Designing a nanobody against a ubiquitin-like protease family profile domain-containing protein

The target is a ubiquitin-like protease family profile domain-containing protein from Araneoidea, or possibly one domain of it: MRKFENGIVNLDISTESGTHWVCYYNDPQSDFVEYFDPFGEYKIKGISFSKPSIETYLKSSGKKIIYNTGFLQKFDSVKCGYFCMKYITERNKGNSPARVIYSFTQYPSDHNENSVLNK

The starting nanobody, numbered sequentially like the target, is: QVQLQESGGGLVQAGGSLRLSCAASGTISGFNIMGWYRQAPGKERELVAGITSRGRTNYADSVKGRFTISRDNAKNTVYLQMNSLKPEDTAVYYCAVAGVMVDLDDPAGFYWGQGTQVTVSS

Predicted complex (target, then binder):
Amino acid sequence: MRKFENGIVNLDISTESGTHWVCYYNDPQSDFVEYFDPFGEYKIKGISFSKPSIETYLKSSGKKIIYNTGFLQKFDSVKCGYFCMKYITERNKGNSPARVIYSFTQYPSDHNENSVLNK
Amino acid sequence: QVQLQESGGGLVQAGGSLRLSCAASGTISGFNIMGWYRQAPGKERELVAGITSRGRTNYADSVKGRFTISRDNAKNTVYLQMNSLKPEDTAVYYCAVAGVMVDLDDPAGFYWGQGTQVTVSS
Repeated sequence: MRKFENGIVNLDISTESGTHWVCYYNDPQSDFVEYFDPFGEYKIKGISFSKPSIETYLKSSGKKIIYNTGFLQKFDSVKCGYFCMKYITERNKGNSPARVIYSFTQYPSDHNENSVLNK
Repeated sequence: QVQLQESGGGLVQAGGSLRLSCAASGTISGFNIMGWYRQAPGKERELVAGITSRGRTNYADSVKGRFTISRDNAKNTVYLQMNSLKPEDTAVYYCAVAGVMVDLDDPAGFYWGQGTQVTVSS
């Protein structure tokens, strides 16, 4: 995994209309690589909800993995790409992972849906 | 400030069934990742099953097909239906809820219940 790497990953390759997007962020100034999922479904300790290949890729950084667990996006929302872009954009502005995550309610809300459309 | 209260454990004969419940309350609104762990005498605590708010589930291989995790989001309550119980299922069962942001290697990223004993006699 490269320094300064971030990216958006499609979790559903079997359907083009029902896809879900997540992102990762490798900040060279931190001891963590970050995984952001608007549904908060990366992993419970010991059992993964995401693809195993994503965990293997993030571990190649040699860093600990930090991830959000909050269910931020409404179930019927198609804005997962916007959520991912908002996370990356705020991180690039220098906001910490915690500051970005806590800017969302930790449940689906109109606040969250609207906040990813700004800026 | 998260509080977890487990119930439903007990003594049951092999082949029997039990249903565990765990109610979560506290300052965290909207508990997304909830699960059940167990610890048998002389063994490390292991994950049994996990579930998310939108209903995605995962199970340890040793319980697939016999145990079912479910939840009631309105009550912040998670359930474990345990069928076809075996003596090797004997353990203390712990409810767990993930915090908002988690380091994969940090056990302090979860809140834990006090545990409920399940004993399966042969």

All structures and binding effects here are computed, not measured.

What happens when the nanobody takes N32G in CDR1, T52G in CDR2 and V102E in CDR3?

Prediction: Binding is predicted to be stronger. G32 gives up asparagine's hydrogen bonds to the backbone of target F39 and G40 but pairs its own backbone with T69, while binder G30 gains backbone bonds to target F71 and Q106. G52 loses a hydrogen bond to target E41, and E102 loses its backbone pairing with Y67. Glycine may let CDR1 settle closer, though no substitution can be credited alone. This variant becomes the template, the design that further substitutions build on.

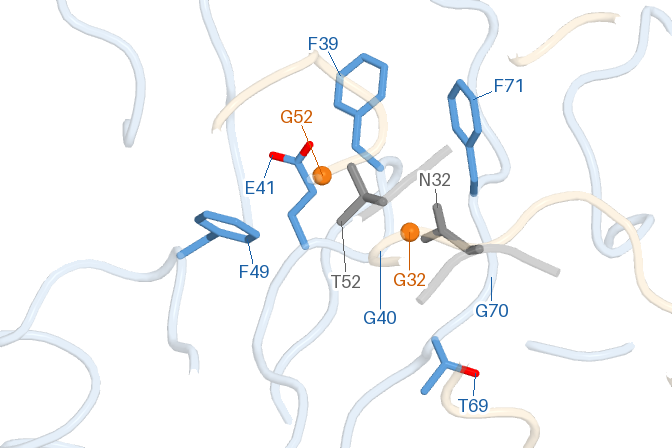
N32G and T52G near target F39, E41, T69 and F71, with old side chains gray, new ones orange and target residues blue. The close-ups each come from a single predicted structure, whose polar contacts are dashed; only those that persist from model to model count as bonds in the text.

How does the template respond to S29Y and I33E in CDR1, with T57A in CDR2?

Prediction: Predicted binding is much weaker, and the template stays. The variant has no reliable pose, so only the old contacts offer clues. Binder S29 and T57 hardly reach the target, but I33 rests against target E41, K43, I44 and F49. Glutamate there would bring negative charge beside E41 and into a partly hydrophobic patch.

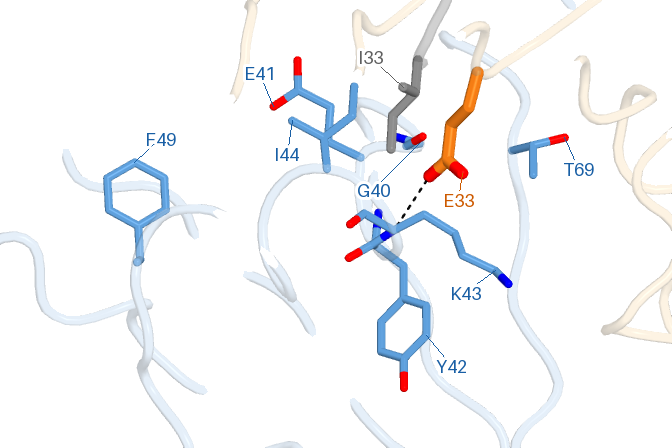
I33E among target E41, K43, I44 and F49.

What about R54Q in CDR2, with L104I and F110Y in CDR3?

Prediction: The variant is set aside with far weaker predicted binding. Its placement is uncertain, but glutamine cannot keep the salt bridge from binder R54 to target D12. The other substitutions alter side chains that lie against target I44 and its neighbors, so disturbed packing may contribute.

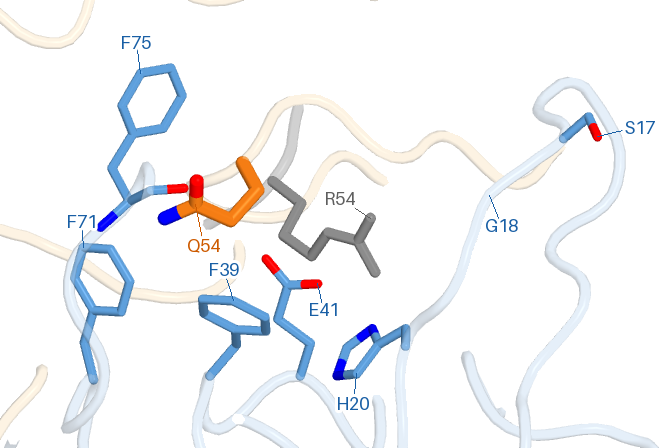
R54Q beside target H20, F39 and E41.

How do I51W and R56L in CDR2 fare alongside V100N in CDR3?

Prediction: Modelled binding is much weaker, and none is kept. No dependable complex emerges. In the template, R56 lies on target F49 and hydrogen-bonds to its backbone, a bond that a leucine side chain cannot make. Binder I51 and V100 only graze the target, although tryptophan's bulk could distort CDR2.

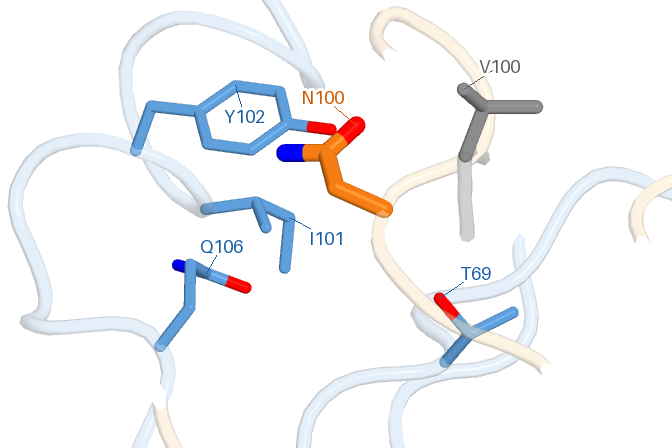
V100N, laid onto the template's pose, near target T69, Y102 and Q106.

What if G32N restores the original asparagine, together with S53G in CDR2 and V100L?

Prediction: Predicted binding becomes far weaker, so the template holds. The variant cannot be placed with confidence. Binder S53 hydrogen-bonds to target E41 and the backbone of F39, and glycine removes its hydroxyl. Asparagine at 32 is accommodated in the starting design, so its return may not explain the whole loss.

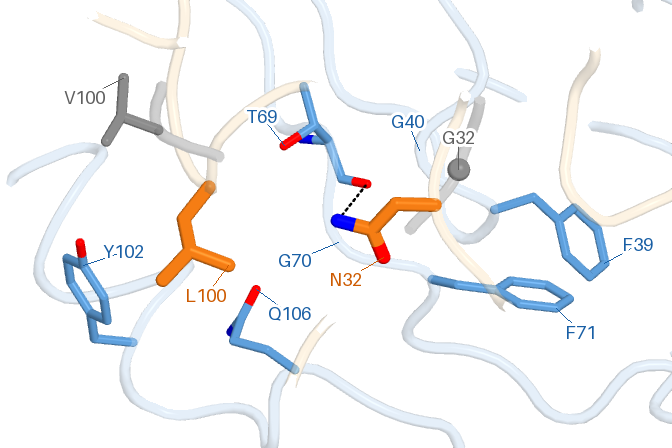
V100L and G32N near target T69, F71, Y102 and Q106.

What comes of G52R and N58W in CDR2, plus G99H in CDR3?

Prediction: Much weaker binding is computed, and the variant is dropped. Each substitution adds bulk close to the target: binder 52 sits by target E41 and F49, 58 on F49, and 99 by T69. Crowding is a reasonable guess, with no trustworthy pose to confirm it.

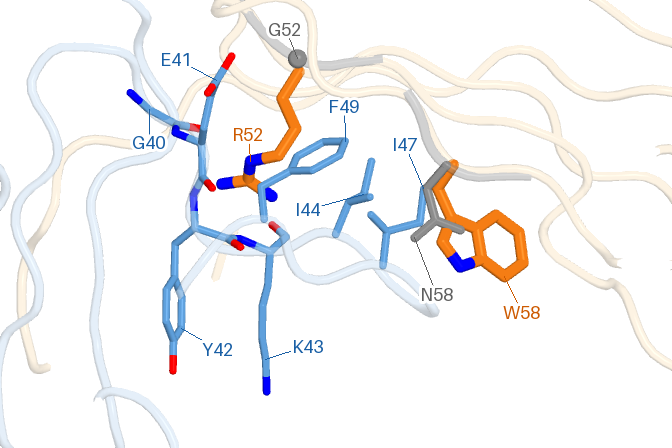
G52R and N58W, laid onto the template's pose, near target E41, I47 and F49.

How does the positive charge of G32R, G35K and G52R affect the design?

Prediction: It is expected to bind far more weakly and is not kept. The nanobody shifts on the target. R52 reaches target Y42 and K35 finds no steady partner, while the backbone bonds from binder 32 to target T69 and from binder G30 to target F71 and Q106 disappear. Long side chains seem to prevent the close approach that glycines allow.

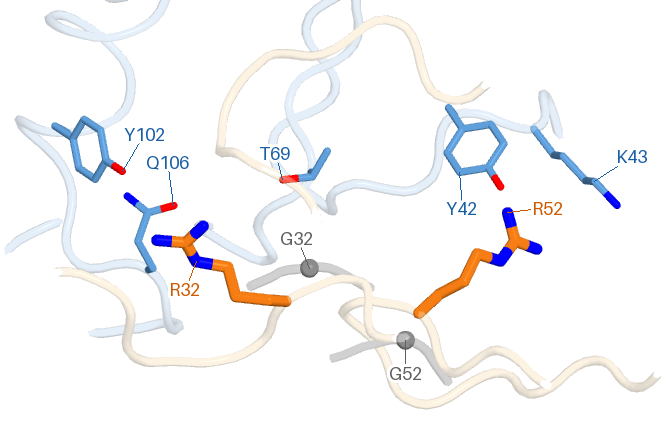
G32R and G52R near target Y42, T69 and Q106, with the template laid onto the new pose.

What do the aromatic substitutions R56W and N58F do in company with L104I?

Prediction: They make predicted binding much weaker, leaving the template unchanged. Binder 56 and 58 both touch target F49, so rings might seem a natural match, yet no convincing pose results. Losing arginine's hydrogen bond to the F49 backbone may matter, as may reshaping binder L104 against target K43, I44 and Y67.

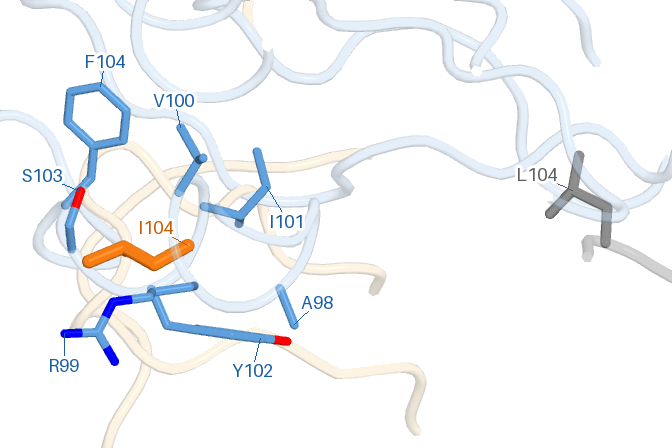
L104I, laid onto the template's pose, with target residues A98 through F104.

What follows from S29T, G52P and V97L, one in each CDR?

Prediction: Computed binding is far weaker, and the variant is discarded. The replaced residues only brush the target and the new pose is unresolved, so contacts do not explain the result. Proline could restrict the backbone just before binder S53 and R54, which both bond to target E41.

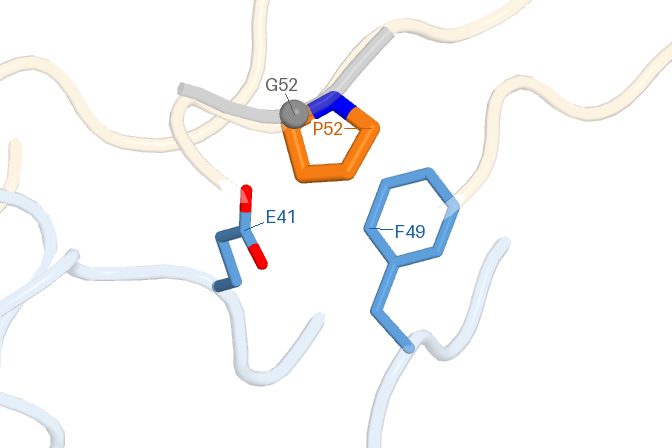
G52P, laid onto the template's pose, beside target E41 and F49.

How does a variant with I33F, S53Q and N58I compare?

Prediction: It falls well behind the template, with much weaker predicted binding. Its position on the target is unclear. Binder I33 and S53 both sit against target E41, where larger side chains may not fit, and glutamine is probably too long to reproduce serine's hydrogen bonds. N58I also changes a contact with target F49.

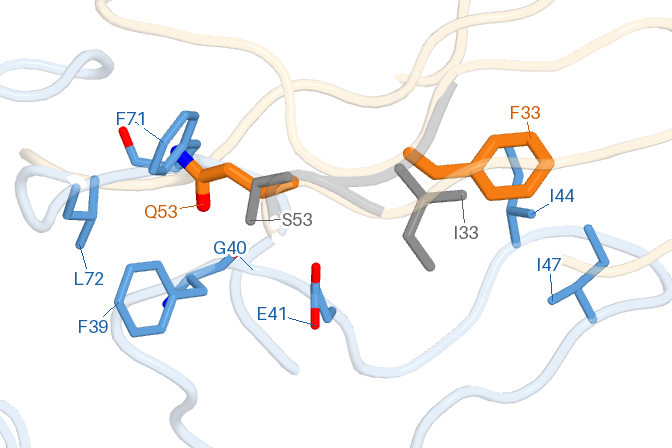
I33F and S53Q, laid onto the template's pose, near target F39, E41, I44 and F71.

What if S29R, F31Y and G32N all go into CDR1?

Prediction: Binding is modelled as far weaker, so these are left behind. No pose is well supported. Binder S29 and F31 make only glancing contact, but they flank G30, which, like G32, bonds to the target backbone. Together the substitutions may pull this stretch out of register.

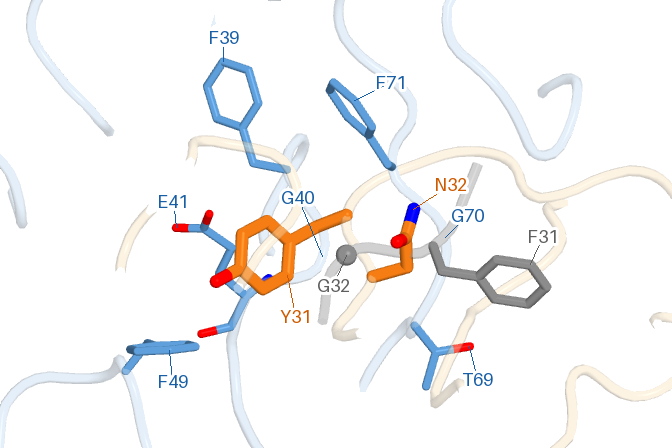
G32N and F31Y, laid onto the template's pose, near target F39, T69 and F71.

Where do S29I, G50R in CDR2 and D103N in CDR3 take the design?

Prediction: They lead to much weaker predicted binding, and the template remains. Binder G50 lies near target I47 and F49, a hydrophobic spot that probably suits a long, charged arginine poorly. D103N also removes a negative charge next to target K64. Without a credible pose, both explanations are tentative.

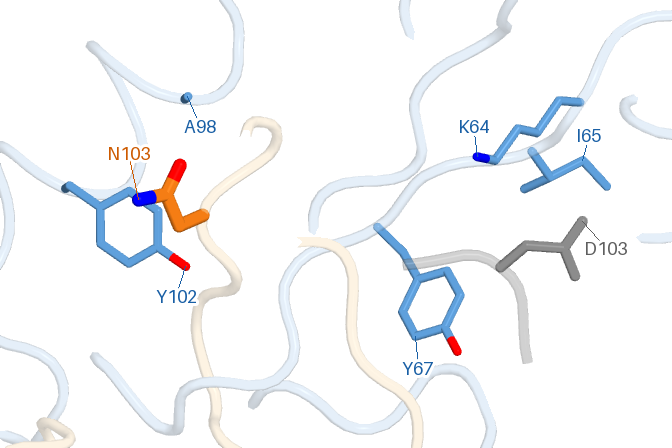
D103N, laid onto the template's pose, near target K64, I65 and Y67.

What is the effect of G32T, S53L and T57V?

Prediction: Far weaker predicted binding rules this variant out. Its geometry is uncertain, but leucine lacks the hydroxyl that binder S53 offers to target F39 and E41. Branched threonine might also hinder the backbone pairing between binder 32 and target T69.

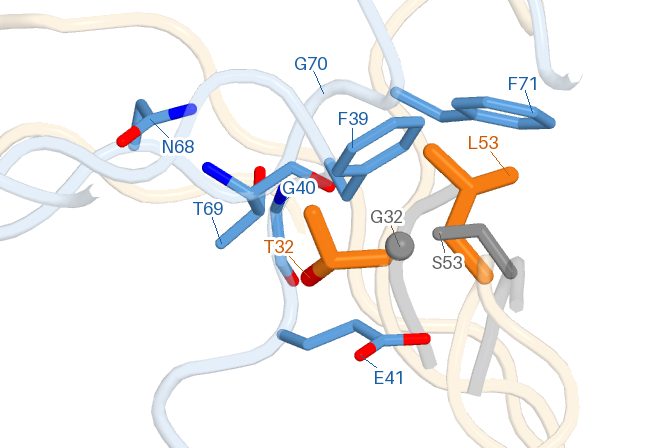
S53L and G32T, laid onto the template's pose, near target F39, E41, T69 and F71.

How does S29A combine with E102S and D103L in CDR3?

Prediction: Predicted binding is stronger, and this variant becomes the template. A29 settles against target Y107, which serine only skimmed. S102 recovers the backbone pairing with target Y67 that the original valine had, and L103 leaves target K64 for hydrophobic F32 and I66, natural partners for leucine. Binder R54 and R56 also gain salt bridges to target E16 and E41, respectively. A better-seated CDR3 is a plausible cause, though the substitutions are not tested separately.

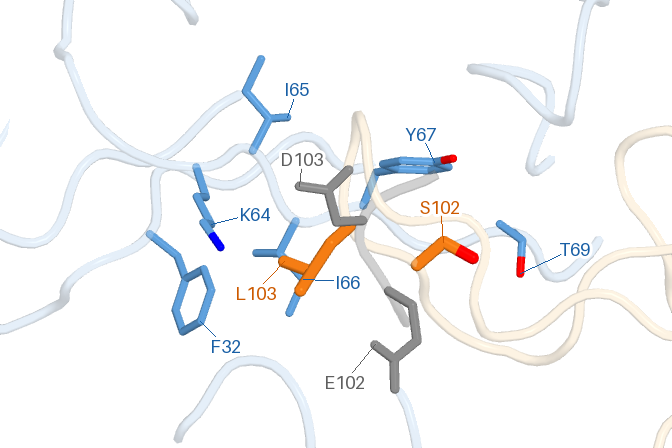
D103L and E102S near target F32, K64, I66 and Y67.

What happens with I33L, T57A and the reversion L103D?

Prediction: Against the new template, predicted binding is much weaker, and none carries forward. The complex cannot be modelled reliably. Aspartate would forfeit leucine's hydrophobic contact with target F32 and I66, but earlier designs hold a pose with D103. The changed shape of binder 33 against target I44, I47 and F49, or T57A, may therefore contribute.

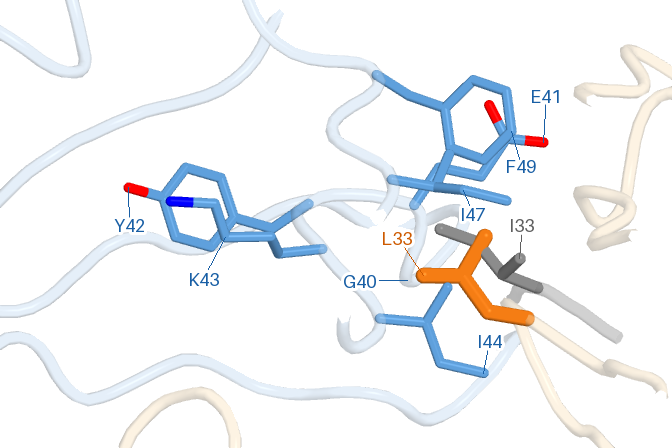
I33L among target E41, K43, I44, I47 and F49.

How do A29S, G30N and F110R play out?

Prediction: The template is retained, as the variant's computed binding is far weaker. S29 lets go of target Y107. N30 touches target F71, Y107 and P108 but loses the backbone bond to Q106. R110 gives up packing with target I44 and puts positive charge beside K45, which probably repels it. Farther away, binder R56 loses its salt bridge to target E41, and binder M101 its contact with target I66.

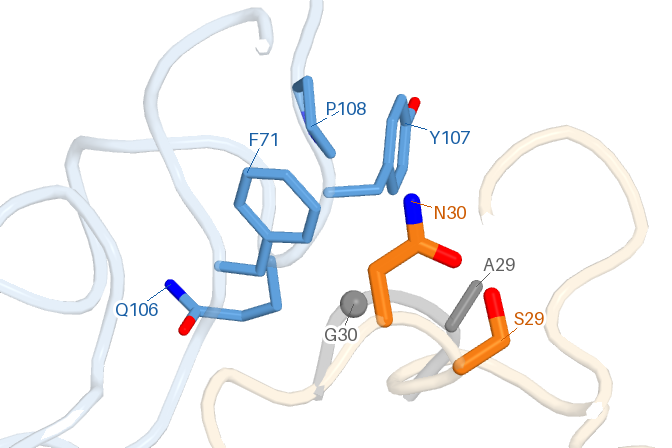
G30N and A29S near target F71, Q106, Y107 and P108.

What results from G32Q, R56Y and S102P?

Prediction: Binding is expected to be much weaker, and the template stands. No clear pose is found, and each substitution threatens a polar contact. Proline lacks the amide hydrogen that binder 102 may need to pair with target Y67, tyrosine cannot form a salt bridge with target E41, and glutamine may crowd the approach to target T69.

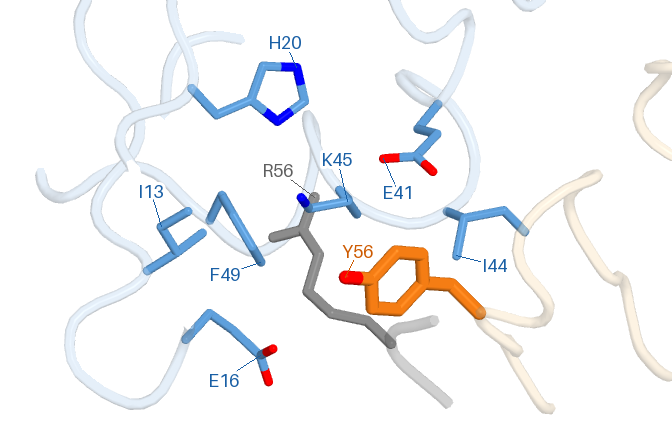
R56Y near target E16, H20, E41 and F49.

The best design overall carries S29A, N32G, T52G, V102S and D103L relative to the start: QVQLQESGGGLVQAGGSLRLSCAASGTIAGFGIMGWYRQAPGKERELVAGIGSRGRTNYADSVKGRFTISRDNAKNTVYLQMNSLKPEDTAVYYCAVAGVMSLLDDPAGFYWGQGTQVTVSS

Its predicted binding is far stronger than the starting nanobody's, although the modelled interface is only moderately confident.

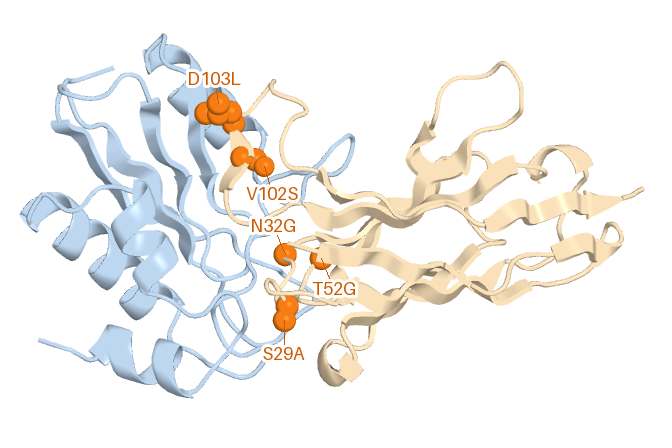
The final complex, with the target pale blue, the binder pale orange and side chains that differ from the start as orange spheres.

For this target, the predictions favor a binder that pairs backbone with backbone. In CDR1, that means small residues: G30 against target F71 and Q106, G32 against T69, and A29 on Y107. In CDR3, binder V100, S102 and L104 pair with target T69, Y67 and I65. Hydrophobic side chains complete the fit, with binder M101 on target I66 and I101, L103 on target F32 and I66, I33 on target I44, I47 and F49, and F110 on target I44 and K45.

In CDR2, the predictions favor glycine at 52, a small hydrogen-bonding serine at 53, and arginines at 54 and 56 facing target E16 and E41. They disfavor bulk at the binder's interface glycines, proline at 52 or 102, replacements for I33, and positive charge beside target K45. Because every variant combines substitutions, each preference at a single position remains an inference.